Researcher: The target is a NUDIX hydrolase from an unclassified Desulfovibrio.

Target sequence: MKRQVVCPHCGEPYSSYKNPTPTADVVIYSPDRGVVIISRANEPVGFALPGGFIEEGECAETAAVREMREETGLDVELTGLLGVYSRPDRDPRQHTLTVAFTGRPRNPEALCAGDDAAQAA

Starting minibinder: SKFYIVLKKFLTPNGKWVYIIFIRPEEEFDEEDFEELPEKILEMLKKDGIDGIDEGMLQEIMEMIQEIIRDN

Predicted structure:
């Protein structure tokens, strides 16, 4: 989708594309633990994968690792590409497109701390 | 339940709280079992005082989980 914008130097109108905002997310998977989802508990409170915007000049893989460290403090090794998720209403704030990776933490003991706390059945 | 589901609140090294949800099959399961997962997860989150969860986002995450488990 194109939009009209005005050049701040010369005032001439020109067309610019308005695109979905790219993000990167990580889902932790381990054969012995299954799927591990990490969600934010503080503002904004919500159930969402750790992740965030891909910055200009940054590869999606780099953004995924950086955002995981920033949001959780975990150093993750990406293990694969899960997919691209771009449904227009997936993020109520704006249309985002996320590149979702699978990964595992380099320090897996951090994910073991709660295994004794509950049972599925 | 045919899934092992654990919710744990974890304080990250940078001082933020996150929820860690472990999900793995305990038994043979089918599509109906997967369709029930979102509601079970919502109930666990609400019991811990987490509400206002976007159901569309939860469903998208469930689709990701299903893909991971089917491939492994």
């Amino acid at each position: 989708m194109k939009r009209q914008v005005v050049c701040p130097h010369c005032g001439e109108p020109y067309s610019s594309y308005k695109n979905p905002t790219p993000t990167a997310d990580v889902v932790i998977y381990s054969p012995d633990r299954g799927v591990v989802i990490i969600s934010r508990a503080n503002e904004p409170v919500g159930f969402a994968l750790p992740g965030g915007f891909i910055e200009e000049g940054e590869c999606a893989e780099t953004a995924a690792v950086r955002e995981m460290r920033e949001e959780t403090g975990l150093d993750v090794e990406l293990t694969g590409l899960l997919g691209v998720y771009s449904r227009p209403d997936r993020d109520p704030r704006q249309h985002t497109l996320t590149v979702a990776f699978t990964g595992r933490p380099r320090n897996p003991e951090a994910l073991c701390a709660g295994d004794d706390a509950a049972q599925a059945a | 339940s045919k899934f092992y589901i654990v919710l744990k609140k974890f304080l990250t090294p940078n001082g933020k709280w996150v929820y860690i949800i472990f999900i793995r099959p305990e038994e043979e399961f089918d599509e109906e079992d997967f369709e029930e997962l979102p509601e079970k997860i919502l109930e666990m989150l609400k019991k811990d005082g987490i509400d206002g969860i976007d159901e569309g986002m939860l469903q998208e995450i469930m689709e990701m989980i299903q893909e991971i488990i089917r491939d492994n």

Modeller: All structures and binding outcomes here are computed, not measured.

Researcher: What does L58A do in the binder's second helix?

Modeller: It underperforms in silico. Alanine still touches target F47, as leucine does, but probably covers less of the ring. The starting design remains the incumbent.

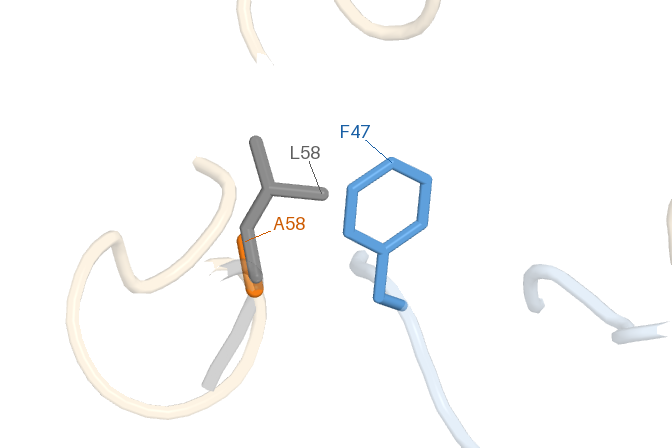
L58A beside target F47, with the old side chain gray, the new one orange and target residues blue. Throughout, dashed lines are the polar contacts of just the one model drawn; a bond that most other predictions lack is treated as absent in the text.

Researcher: And L58F, at the same position?

Modeller: That is a predicted gain. Phenylalanine keeps the contact with target F47, and binder M62 now reaches that ring too. Taken with the alanine result, this suggests the site favors a large hydrophobic surface. L58F becomes the incumbent.

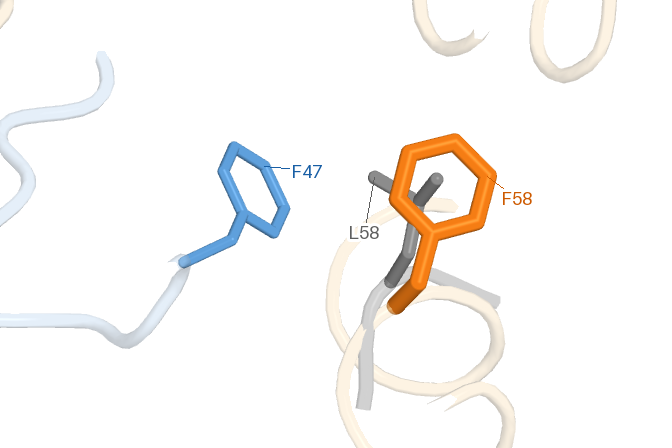
L58F beside target F47.

Researcher: What about Y19F/I50V on that background?

Modeller: Predicted affinity is essentially unchanged, so the incumbent stays. In the binder's second strand, F19 preserves tyrosine's backbone pairing with target S39 and its packing on A41. Shortening loop residue I50 loses a contact with target V45. Neither that contact nor the hydroxyl looks essential, though the changes could offset each other.

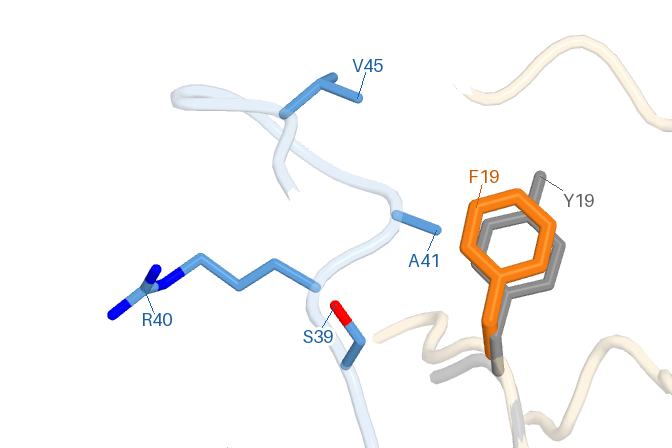
Y19F with target S39, R40, A41 and V45.

Researcher: How does N72Q fare, at the binder's C-terminus?

Modeller: It performs about equally in silico and is not kept. The longer amide still rests against target Y29 and adds a hydrogen bond to it. Meanwhile binder G56 loses its backbone hydrogen bond to target R87, which may cancel any benefit.

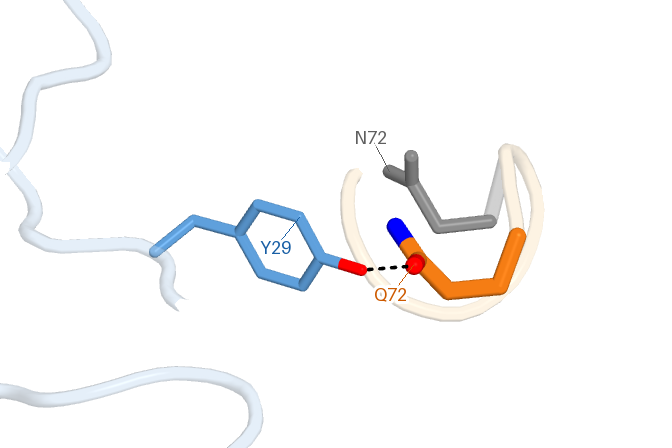
N72Q beside target Y29.

Researcher: What happens with D48P/I68M?

Modeller: The modelled interface deteriorates sharply. I68, in the second helix, nestles among target V27, Y29, V35, L82 and T102, whereas methionine retains only Y29. The binder shifts, and its Y19 pairs with target I37 instead of S39. Position 48 has no steady target contact either way, but proline could disrupt the first helix, so either change may be responsible.

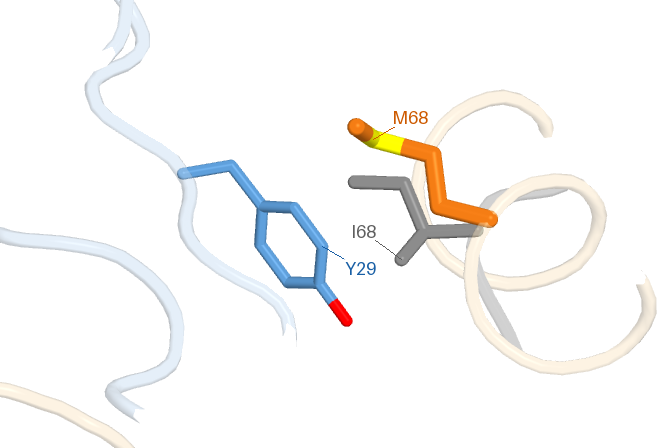
I68M near target Y29, with the old binder laid onto the new pose.

Researcher: And reversing a charge in the second helix, with E60K?

Modeller: A large predicted loss. Glutamate packs against target Y85 and R90 and forms salt bridges with R87 and R90. Lysine contacts only target L82, and the binder's strand pairing slips out of register. Repulsion from those arginines is a likely cause.

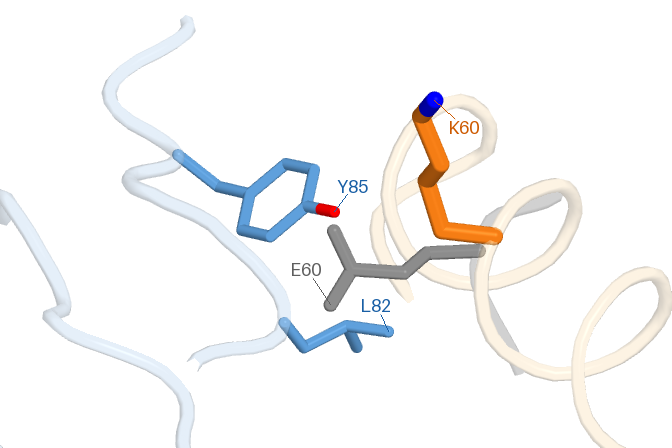
E60K with target L82 and Y85, with the old binder laid onto the new pose.

Researcher: What does L45T do in the first helix?

Modeller: It is expected to reduce affinity greatly. Leucine is another of the side chains gathered around target F47, and with threonine the binder has no reliable placement. A shorter, more polar residue that is less suited to helices could weaken both that cluster and the fold.

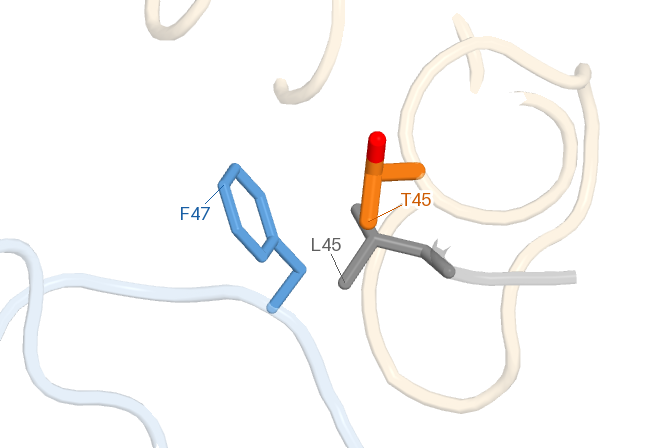
L45T near target F47, with the variant laid onto the earlier pose.

Researcher: How about K16Y, in the second strand?

Modeller: Predicted affinity decreases. Lysine donates a hydrogen bond to the backbone of target E70, while tyrosine lies against target R40 and N42 instead. Binder T12 and P13 also lose touch with target T72 and G73, suggesting that lysine helps hold this turn in place.

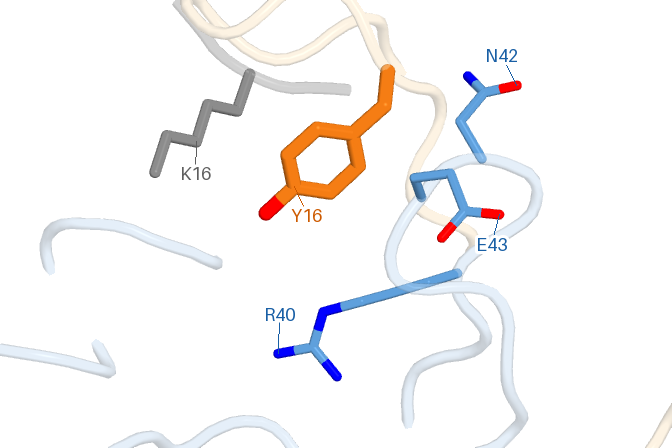
K16Y with target R40, N42 and E43, with the old binder laid onto the new pose.

Researcher: What comes of G56Y?

Modeller: It underperforms badly in silico. This glycine, early in the second helix, hydrogen-bonds through its backbone to target R87. The tyrosine variant yields no trustworthy complex, perhaps because such a close approach leaves no room for a ring.

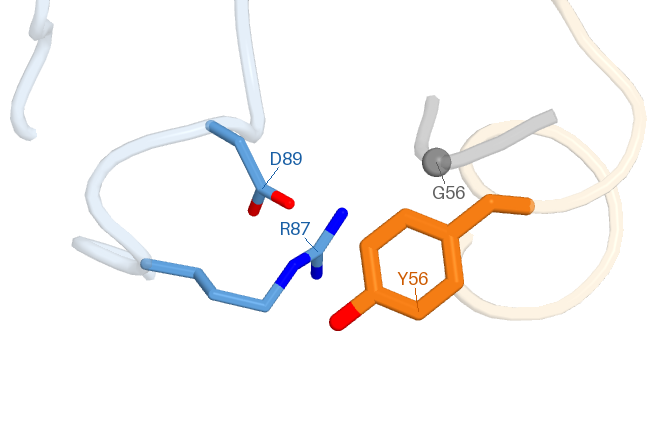
G56Y near target R87 and D89, with the variant laid onto the earlier pose.

Researcher: And I53R, in the loop before that helix?

Modeller: Predicted affinity drops steeply. Isoleucine packs against target F47, but arginine leaves it and merely grazes target V45. Binder G56 also loses its bond to target R87. A long, charged side chain seems a poor substitute in this hydrophobic cluster.

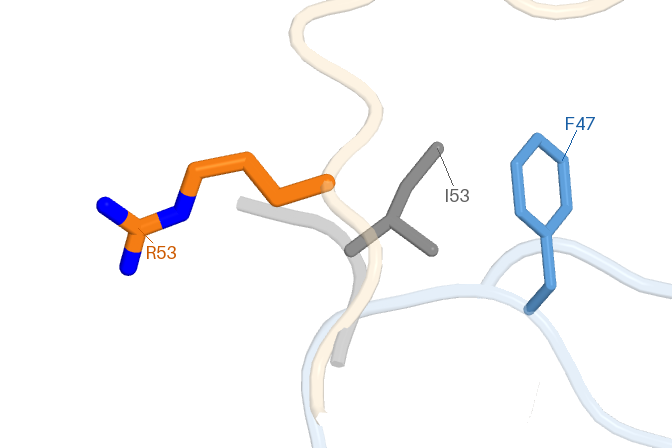
I53R beside target F47.

Researcher: What is the result of I5V/E60R?

Modeller: Another large predicted loss. Arginine touches target L82 and Y85, but glutamate's salt bridges are gone and the binder shifts. V5, where isoleucine had no steady contact, pairs with target A120 as the first strand gains backbone bonds and the second loses its original ones. The resemblance to E60K points to the positive charge, although I5V is not tested alone.

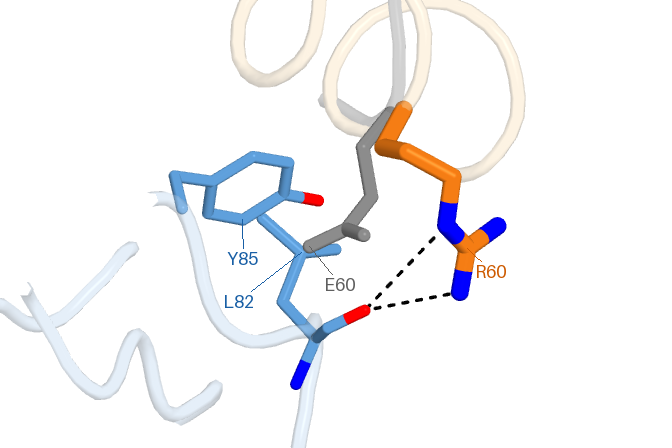
E60R with target L82 and Y85, with the old binder laid onto the new pose.

Researcher: How does D54M fare?

Modeller: The modelled interface deteriorates severely. This loop aspartate sits against target P92, and with methionine no dependable pose emerges. That contact hardly explains so large an effect; aspartate may also stabilize the start of the binder's second helix.

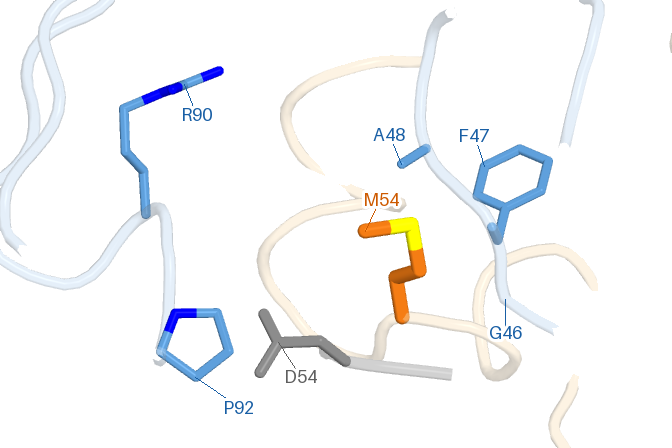
D54M near target G46, F47, A48, R90 and P92, with the variant laid onto the earlier pose.

Researcher: What about S1V, at the N-terminus?

Modeller: It is expected to reduce affinity. Serine has no steady partner, whereas valine reaches target A121, so the contacts do not account for the loss.

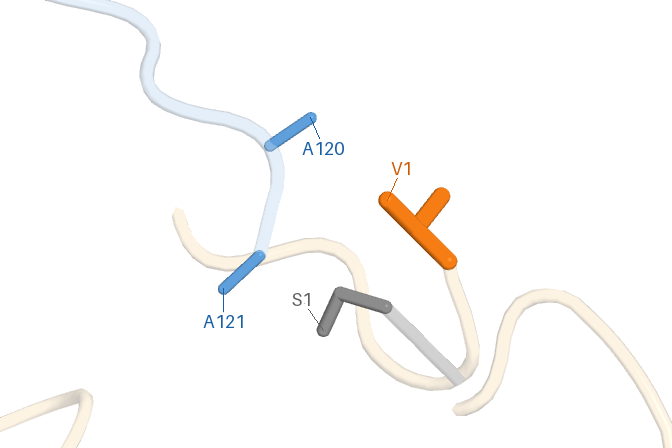
S1V with target A120 and A121.

Researcher: And I23A, in the second strand?

Modeller: Predicted affinity decreases greatly, and the binder's placement becomes uncertain. I23 pairs its backbone with target V35. Alanine could make the same bonds in principle, so the branched side chain probably matters for shaping the strand or supporting the binder's core.

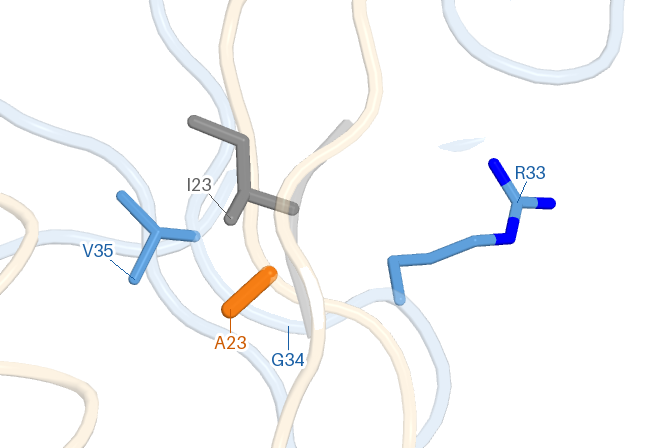
I23A near target R33, G34 and V35, with the variant laid onto the earlier pose.

Researcher: What does F22N/E60Q do?

Modeller: The pair underperforms in silico. In the second strand, F22 lies against target R33 and V36, and asparagine keeps only R33. Q60 still packs on target Y85 and hydrogen-bonds to R90, but cannot form salt bridges. The loss is milder than with a positive residue at 60, and cannot be assigned to either change. The incumbent still carries only L58F.

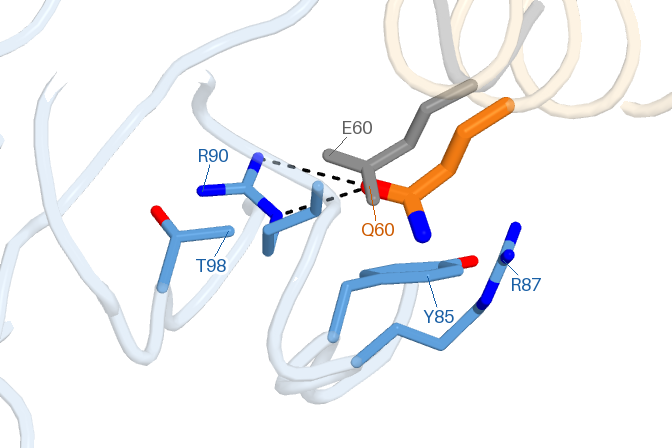
E60Q with target Y85, R87, R90 and T98.

Researcher: How about W17R/D54F?

Modeller: It brings a large predicted loss, with no credible docking arrangement. In the incumbent, W17 pairs its backbone with target A41, and D54 touches target P92. Replacing D54 with a hydrophobic residue is already damaging in D54M, so this candidate says little about W17R itself.

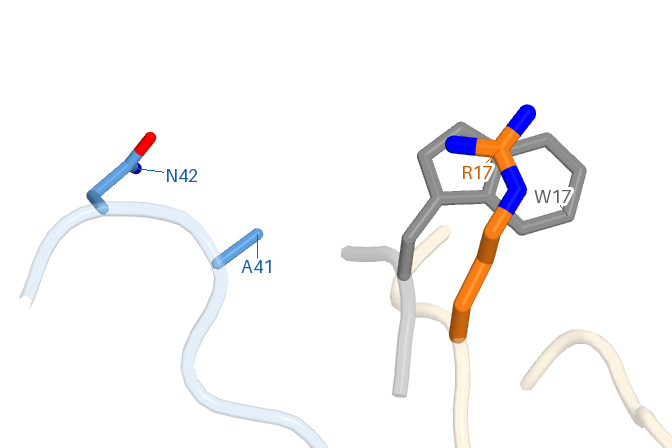
W17R near target A41 and N42.

Researcher: And I65A/E67K, both in the second helix?

Modeller: The modelled interface improves. I65 packs against target V35 and I37, which alanine only brushes, while K67 keeps glutamate's contact with target L82. Elsewhere, binder M64 reaches target A100, and binder K16 forms a salt bridge with target E71. A smaller residue may let the helix settle differently, but neither change can take the credit alone. Both join L58F in the incumbent.

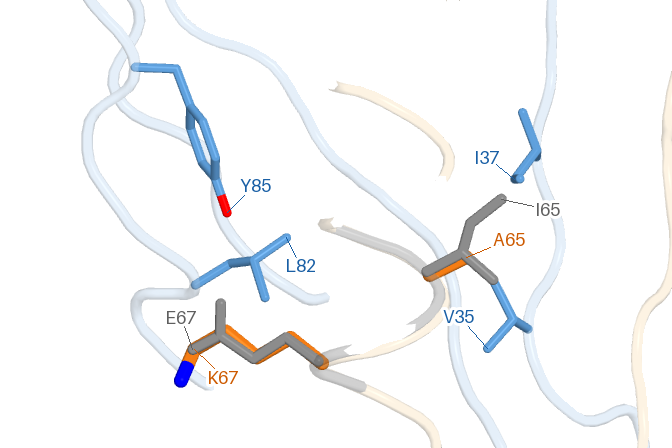
I65A/E67K with target V35, I37, L82 and Y85.

Researcher: What happens with I21R?

Modeller: It is expected to reduce affinity sharply and is not kept. I21, in the second strand, pairs its backbone with target I37 and packs against F47. Arginine gives no convincing pose, plausibly because it puts a charge into the hydrophobic heart of the interface.

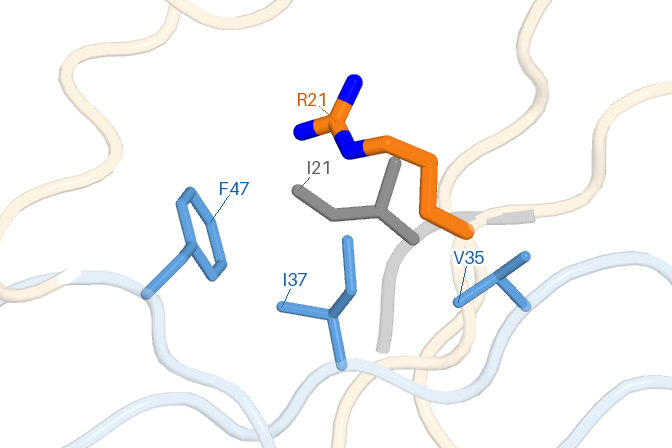
I21R near target V35, I37 and F47.

Researcher: Which design is best overall?

Modeller: The one carrying L58F/I65A/E67K. It far outperforms the starting design in silico, and its interface is predicted with confidence.

Final sequence: SKFYIVLKKFLTPNGKWVYIIFIRPEEEFDEEDFEELPEKILEMLKKDGIDGIDEGMFQEIMEMAQKIIRDN

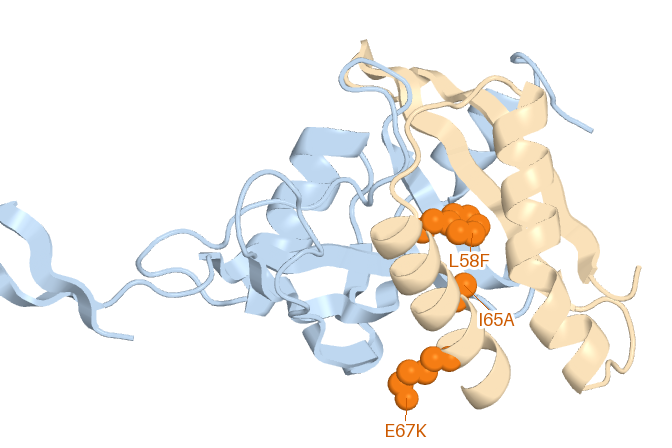
The final complex, with the target pale blue, the binder pale orange and side chains that differ from the start as orange spheres.

Researcher: What does this target want from a binder?

Modeller: The predictions favor a strand that extends the target's sheet, with binder residues 17, 19, 21 and 23 pairing with target A41, S39, I37 and V35. Isoleucine suits 21 and 23, while 19 appears to accept either tyrosine or phenylalanine.

They also favor a hydrophobic cluster around target F47, built from binder I21, L45, I53, I61, M62 and an aromatic residue at 58. Further along the second helix, binder M64 and I68 cover the patch around target L82, and alanine at 65 does well alongside lysine at 67.

Among the remaining positions, the models prefer glutamate at 60 facing the target's arginines, lysine at 16 near target E70 and E71, aspartate at 54 and glycine at 56. They argue against polar or smaller residues around target F47, positive charge at 60, bulk at 56 and hydrophobic replacements at 54. An extra contact, as at either terminus, does not by itself bring a predicted gain.